# Nanobody design against nucleoid-associated protein BWX81_00619

The target is nucleoid-associated protein BWX81_00619 from Spirochaetota.

Target sequence: MDLSNIFDMLKNPQALKMQAEEMQRKINAIRATGQAGGGMVKITLSGNMELLECLISPELSDIKDIPLLQDLIRAAHHDAAEKIKEAIQKEFAGSLGEFSTGIPFGNFPGNFKGTEV

Starting nanobody (numbered sequentially, like the target, without an antibody scheme): EVQLVESGGGLVQAGGSLRLSCAASGSISNYFMVGWYRQAPGKQRVVVASIHRKGSTIYSNSVKGRFTISRDNAKNTVYLQMNSLKPEDTAVYYCWLEKFYPSDYWGQGTQVTVSS

Folding the sequences together gives this model.
């Protein structure tokens, strides 16, 4: 057995598979809600970017400007997607040891040292 | 970065009118949305009026017919004319600018109090 637990995990295919599956499970569990128009459209995405909910305010019920509604939906989705990216980055920073087994010998950003921030 | 300064709030009797102004430190003409939201004591912020970059306006049902939003792109200013004010309109009113990407800009707010 190697002296480094990290290198042992990189050489163990079953440990790599388990860590990858747990990372995917954590990503799948992430949710974020984006909004546009001050909240008149809200979109909730999962960590896999699946659209879970699209809420359109009743105050838009008489909207005739379809391009406006389309813009609001696109903006809310963008906001949700950015929040998902941030949540994933925070999850990886907080799981430095678990993440290292999913990427054989990669360059990790300096954010590994800031995982607790 | 655009800074927003609200003004025009104050104390007014029910049935009265106020006009809020929001001066922006830069151009407002290309923002995706510009508008006003309010936060009453103990409640969440809600949007009361907004203007899309192409001119369409949206009003909450609670203020339709009483409030009018407008803007002056040459002066980088957004206005909210509030008529027929009710005690339930009492709130801190915030101006806001929203970019399509990535983030919104918010003012510090102006207090509006409507006495019964």
């Amino acid at each position: 057995m190697d002296l480094s637990n990290i290198f042992d995990m990189l050489k163990n295919p079953q440990a790599l598979k388990m860590q990858a599956e747990e990372m995917q499970r954590k990503i799948n569990a992430i949710r974020a809600t984006g909004q546009a128009g001050g909240g008149m459209v809200k979109i909730t995405l999962s960590g896999n970017m699946e659209l879970l909910e699209c809420l359109i305010s009743p105050e838009l019920s008489d909207i005739k400007d379809i391009p406006l509604l389309q813009d609001l939906i696109r903006a809310a989705h963008h906001d949700a997607a950015e929040k998902i990216k941030e949540a994933i980055q925070k999850e990886f920073a907080g799981s430095l040891g678990e993440f290292s087994t999913g990427i054989p010998f990669g360059n990790f950003p300096g954010n590994f040292k800031g995982t607790e921030v | 970065e655009v800074q927003l300064v609200e003004s025009g709030g104050g104390l007014v009797q029910a049935g009265g009118s106020l006009r809020l102004s929001c001066a922006a430190s830069g151009s407002i003409s290309n923002y995706f949305m510009v508008g006003w939201y309010r936060q009453a004591p103990g409640k969440q912020r809600v949007v009361v009026a907004s203007i899309h970059r192409k001119g369409s306006t949206i009003y909450s049902n609670s203020v339709k017919g009483r409030f009018t939003i407008s803007r002056d792109n040459a002066k980088n200013t957004v206005y909210l004319q509030m008529n027929s004010l009710k005690p339930e309109d009492t709130a801190v009113y915030y101006c806001w600018l929203e970019k399509f990407y990535p983030s919104d800009y918010w003012g510090q707010g102006t207090q509006v109090t409507v006495s019964s």

Every structure and binding outcome here is predicted, and none has been measured.

## 1. S56T

Our calculations indicate that S56T favors complex formation, so it becomes the baseline. The starting nanobody has no reliably modelled binding mode. With Thr56, CDR2 settles against target Ile63, Asp65 and Leu68 and hydrogen bonds to Asp65. Threonine keeps serine's hydroxyl and adds a methyl group, which plausibly suits a site where an acid lies beside hydrophobic residues.

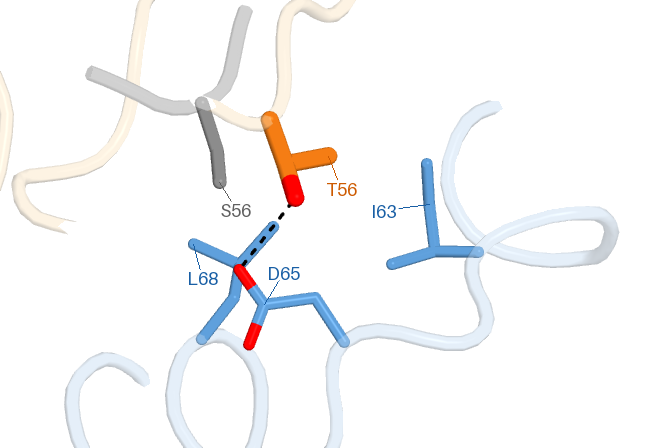
S56T near target Ile63, Asp65 and Leu68, with the old side chain gray, the new one orange and target residues blue. Dashes in these pictures mark polar contacts in a single prediction; the description keeps to bonds found in a majority of the models.

## 2. K54S + Y101F

K54S + Y101F likely favors complex formation, and both mutations join the baseline. In CDR2, Lys54 lies against target Pro67, whereas Ser54 hydrogen bonds to target Asp65, a bond that binder His52 gives up as it gains contact with target Asp71. In CDR3, Phe101 meets target His78 just as tyrosine does. The serine's bond may help, but the two mutations are not tested separately.

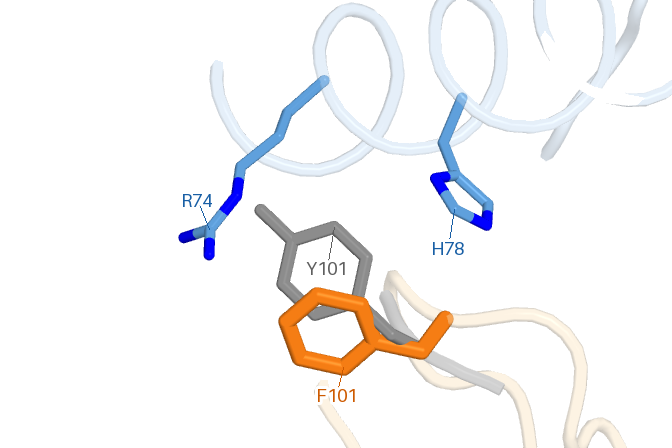
Y101F near target Arg74 and His78, with the old binder superimposed on the new pose.

## 3. F32G + T56L

With F32G + T56L, predicted affinity falls sharply, and the baseline stands. The complex can no longer be modelled reliably. Glycine removes the CDR1 ring that covers target Asp71 and Ala75, and leucine cannot make Thr56's hydrogen bond to target Asp65. Either loss could be responsible.

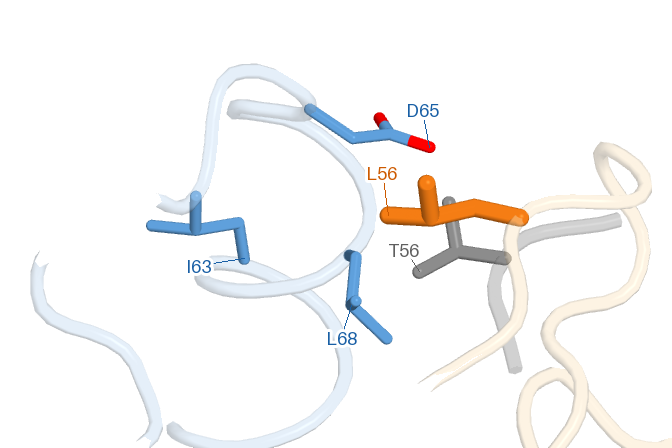
T56L near target Ile63, Asp65 and Leu68.

## 4. F32W + S50T + Y59A + F101L

Taken together, F32W + S50T + Y59A + F101L appears to disfavor binding in the model and is dropped. Trp32 extends the phenylalanine's contacts to target Leu68 and Leu72, and Thr50 meets target Met40 more fully than serine. Ala59 grazes target Glu59, which tyrosine does not steadily reach, while Leu101 still meets target His78. However, the nanobody moves, and its His52 loses a hydrogen bond to target Asp71. Local gains may come at the expense of fit elsewhere.

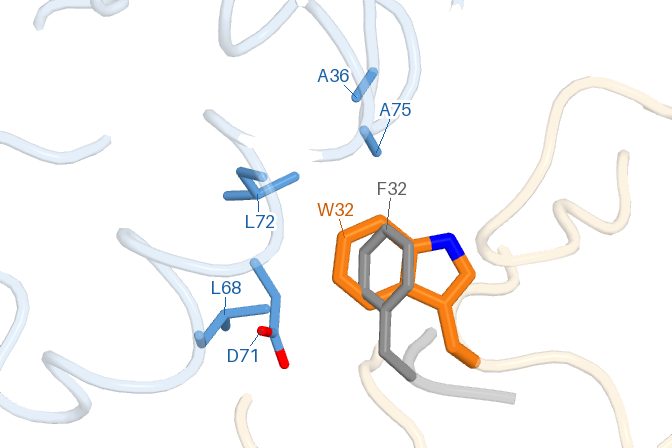
F32W near target Ala36, Leu68, Asp71, Leu72 and Ala75.

## 5. R53Y

Our calculations indicate that R53Y disfavors complex formation, so arginine stays. In CDR2, Arg53 forms a salt bridge with target Asp71, which the uncharged tyrosine only brushes. Losing that charge pairing is the likely cost.

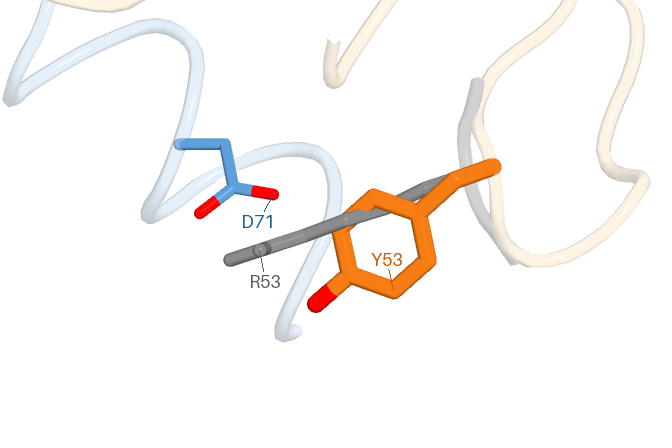
R53Y near target Asp71.

## 6. H52L + W96V

H52L + W96V likely disfavors complex formation and is not kept. Binder His52 contacts target Pro67, Leu68 and Asp71, hydrogen bonding to Asp71, while binder Trp96 rests on target Gly37. The mutant docks differently, with Leu52 at target Ala29 and Val96 making no lasting contact. The original orientation may depend on one or both rings.

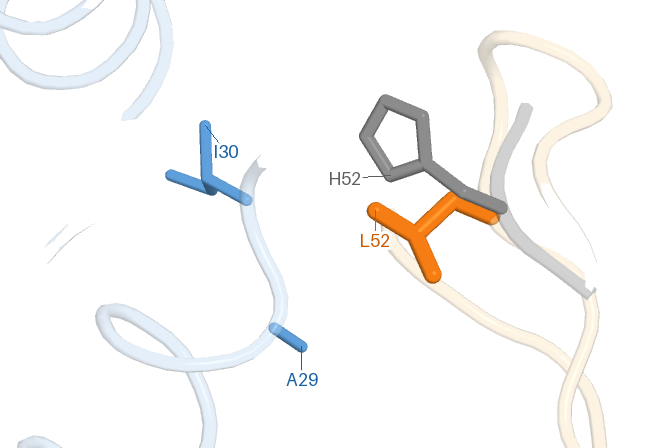
H52L near target Ala29 and Ile30, with the old binder superimposed on the new pose.

## 7. F100I + F101S

With F100I + F101S, predicted affinity stays about where it is, and the baseline is unchanged. In CDR3, Ile100 keeps the phenylalanine's contacts with target Arg74 and Ala75 but loses Asp71, and Ser101 only skims target His78. Binder Phe32 gains target Leu72, which may compensate. Neither CDR3 ring seems essential here.

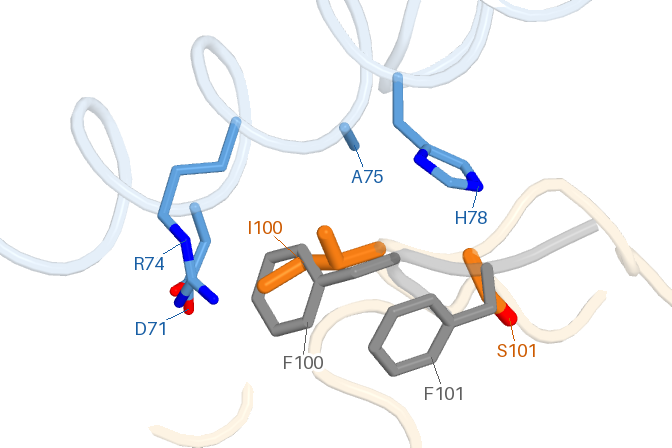
F100I + F101S near target Asp71, Arg74, Ala75 and His78.

## 8. S54P + F100L

As a pair, S54P + F100L appears to disfavor binding in the model and is set aside. Proline has no hydrogen bond donor, so Ser54's bond to target Asp65 disappears. Leu100 keeps target Asp71 but loses Phe100's contacts with target Arg74 and Ala75, and the nanobody sits somewhat differently. This design cannot apportion the cost.

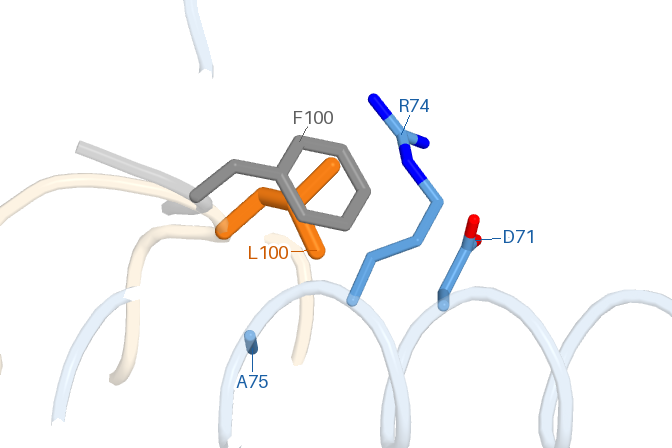
F100L near target Asp71, Arg74 and Ala75.

## 9. S50T + T56D

Our calculations indicate that S50T + T56D strongly disfavors complex formation, and neither mutation is kept. Thr50 again improves on serine's faint contact with target Met40. Asp56, however, replaces Thr56's hydrogen bond to target Asp65 with a like charge at close range, and no longer meets target Leu68. Repulsion is the most plausible cause, although S50T is never tested alone.

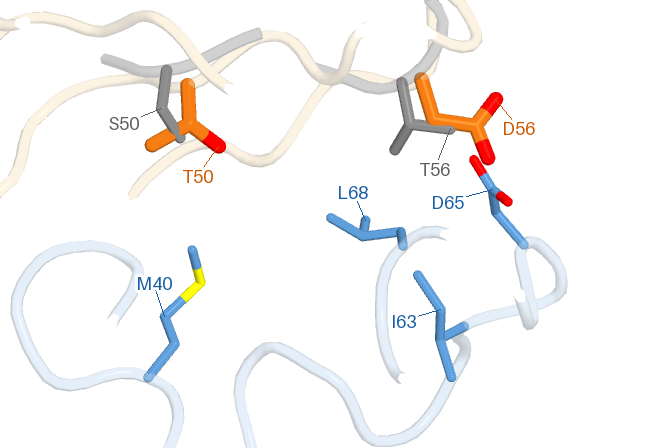
S50T + T56D near target Met40, Ile63, Asp65 and Leu68.

## 10. I58F + F100I

I58F + F100I likely disfavors complex formation, leaving the baseline in place. In CDR2, Ile58 contacts target Met40 and Ile63, while Phe58 contacts target Met40, Leu60 and Leu68. Ile100 retains all of Phe100's partners, but binder Met33 loses target Leu72. Since F100I is tolerated in design 7, the bulkier Phe58 is the likelier cause, though the contacts do not clearly show why.

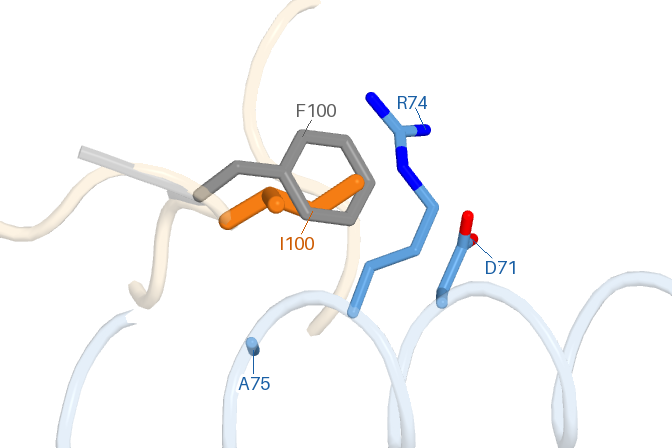
F100I near target Asp71, Arg74 and Ala75.

## 11. S54H + I58L + E98L + F101Y

With S54H + I58L + E98L + F101Y, predicted affinity drops steeply, and the set is discarded. No dependable binding mode emerges. The mutations replace the serine bonded to target Asp65, reshape the side chain at target Met40 and Ile63, and restore tyrosine at the position facing target His78. Leucine also lacks the polar side chain of binder Glu98, which hydrogen bonds to the backbone of target Gly37. No single cause can be identified.

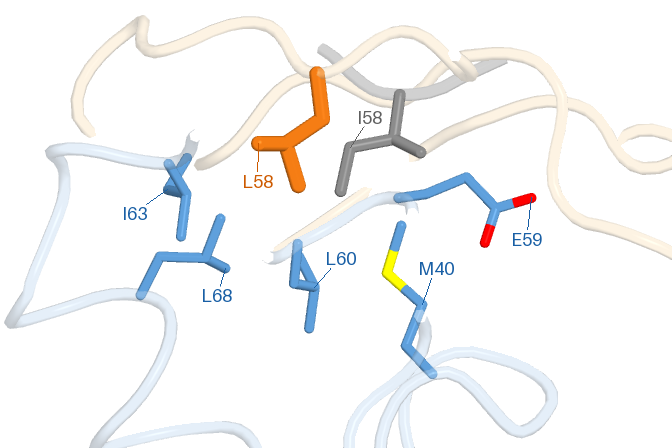
I58L near target Met40, Glu59, Leu60, Ile63 and Leu68.

## 12. H52Y + T57I

Taken together, H52Y + T57I appears to favor binding in the model and becomes the baseline. Tyr52 gives up histidine's contacts with target Pro67 and Asp71, including the hydrogen bond, and lies against target Gly37, Leu68 and Leu72. The nanobody adjusts, bringing its Phe32 onto the same leucines. Binder position 57 makes no lasting target contact before or after, so aromatic cover of this hydrophobic patch is the likelier explanation, though it is not isolated.

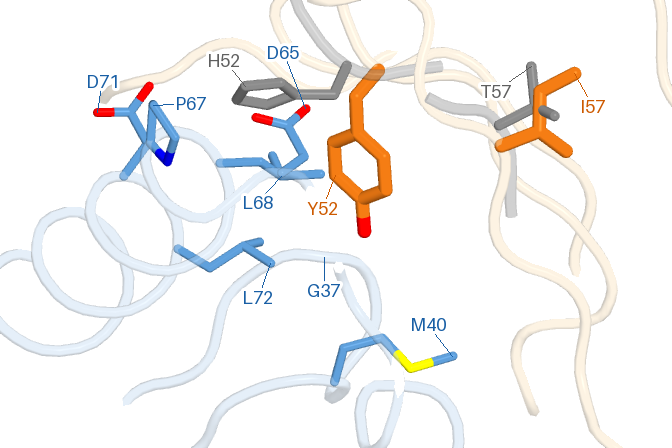
H52Y + T57I near target Gly37, Met40, Asp65, Pro67, Leu68, Asp71 and Leu72.

## 13. F32L + Y52Q + S54T + F101V

Our calculations indicate that F32L + Y52Q + S54T + F101V strongly disfavors complex formation, so the baseline holds. The model finds no convincing complex. Both rings covering target Leu68 and Leu72 are removed, the residue bonded to target Asp65 gains a methyl, and the one facing target His78 shrinks. Uncovering the leucines is a plausible cause, but the other mutations may contribute.

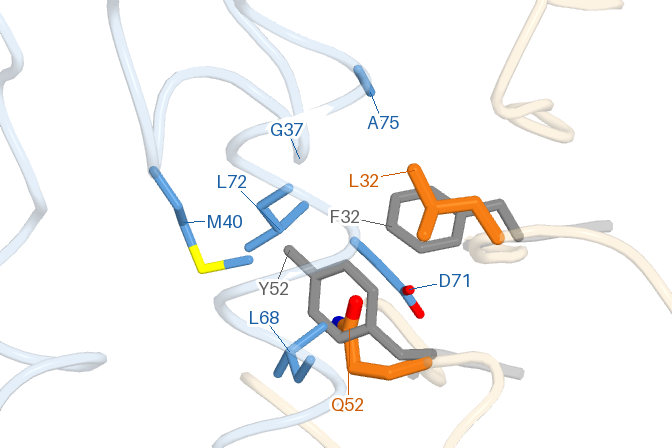
F32L + Y52Q near target Gly37, Met40, Leu68, Asp71, Leu72 and Ala75.

## 14. M33L + F100L + P102G + S103P

M33L + F100L + P102G + S103P likely favors complex formation, and the whole set is carried forward. In CDR1, Leu33 meets target Gly37 as methionine does. Leu100 keeps only target Asp71, but binder Phe101 picks up target Arg74. Gly102 loses proline's faint contact with target His78, and position 103 stays clear of the target.

These contacts do not readily explain the gain, which may instead reflect altered CDR3 flexibility. F100L also occurs in the less favorable design 8, so it cannot be credited alone.

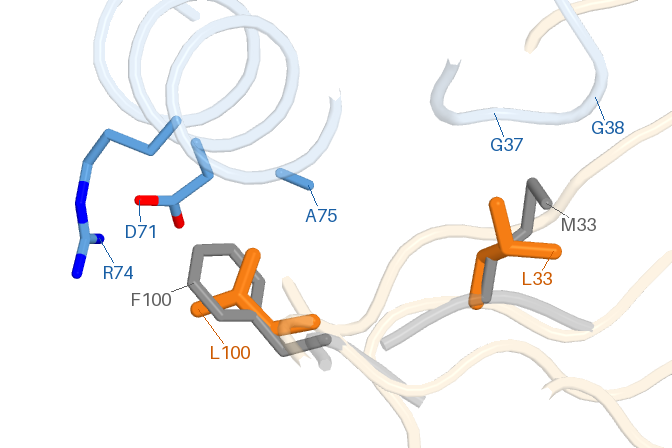
M33L + F100L near target Gly37, Gly38, Asp71, Arg74 and Ala75.

## 15. Y52N + Y59R

With Y52N + Y59R, predicted affinity falls, and the pair is dropped. Asn52 keeps target Leu68 and adds a hydrogen bond to target Asp65, but loses the tyrosine's contact with target Leu72. Arg59, like the tyrosine it replaces, only grazes target Glu59 and forms no salt bridge. The extra hydrogen bond apparently does not make up for the lost ring.

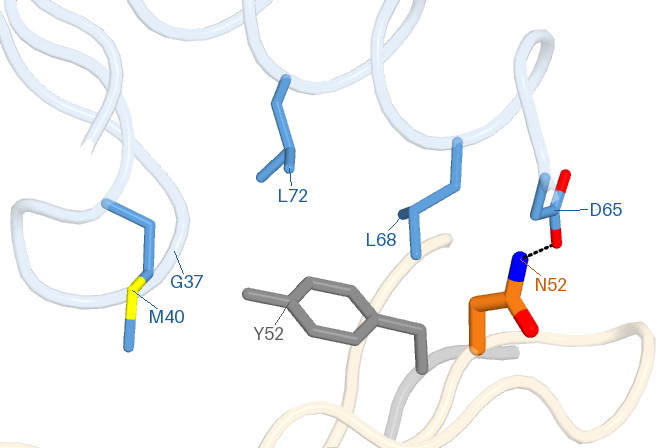
Y52N near target Gly37, Met40, Asp65, Leu68 and Leu72.

## 16. N30S

Taken on its own, N30S appears roughly binding-neutral in the model and is not adopted. Neither asparagine nor serine at this CDR1 position steadily contacts the target, which fits the outcome.

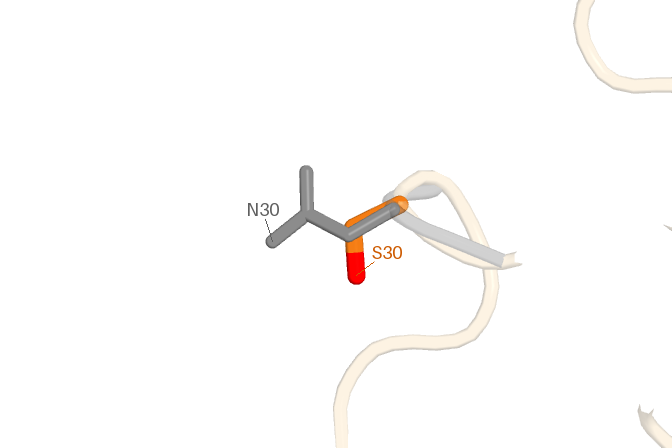
N30S, with no target residue close enough to be drawn.

## Final design

The best overall is design 14, which carries M33L + H52Y + K54S + S56T + T57I + F100L + Y101F + P102G + S103P. It is predicted to bind far better than the starting nanobody, though confidence in its interface is only moderate.

Final sequence: EVQLVESGGGLVQAGGSLRLSCAASGSISNYFLVGWYRQAPGKQRVVVASIYRSGTIIYSNSVKGRFTISRDNAKNTVYLQMNSLKPEDTAVYYCWLEKLFGPDYWGQGTQVTVSS

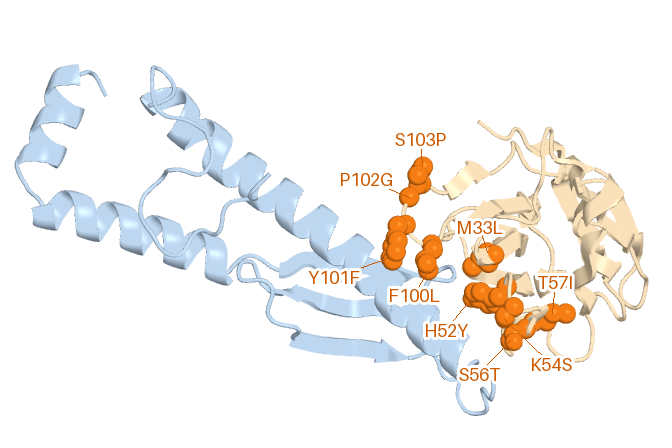
The final complex, with the target pale blue, the binder pale orange and side chains that differ from the start shown as orange spheres.

## What this target wants from a binder

The predictions favor aromatic side chains at binder positions 32 and 52, covering Leu68 and Leu72 on the target helix. They also favor small hydroxyl-bearing residues, binder Ser54 and Thr56, hydrogen bonding to Asp65 in the neighboring target loop.

Around this core, binder Val47 and Ile58 give aliphatic contact with target Met40, and binder Leu33 and Glu98 engage target Gly37, the glutamate through a hydrogen bond to its backbone. The backbone of framework Asn61 bonds to target Glu59. Binder Leu100 and Phe101 cover the helix from target Asp71 to His78 and seem more tolerant of change. Arg53 is worth keeping, although its salt bridge to target Asp71 is not among the final contacts.

The predictions argue against an acid beside target Asp65, removing the hydroxyl at binder position 54 or 56, and non-aromatic residues at 32 or 52. Most of this evidence comes from combined mutations, so these preferences remain inferences. Added contacts alone, as with binder Trp32 or Phe58, do not ensure better predicted binding.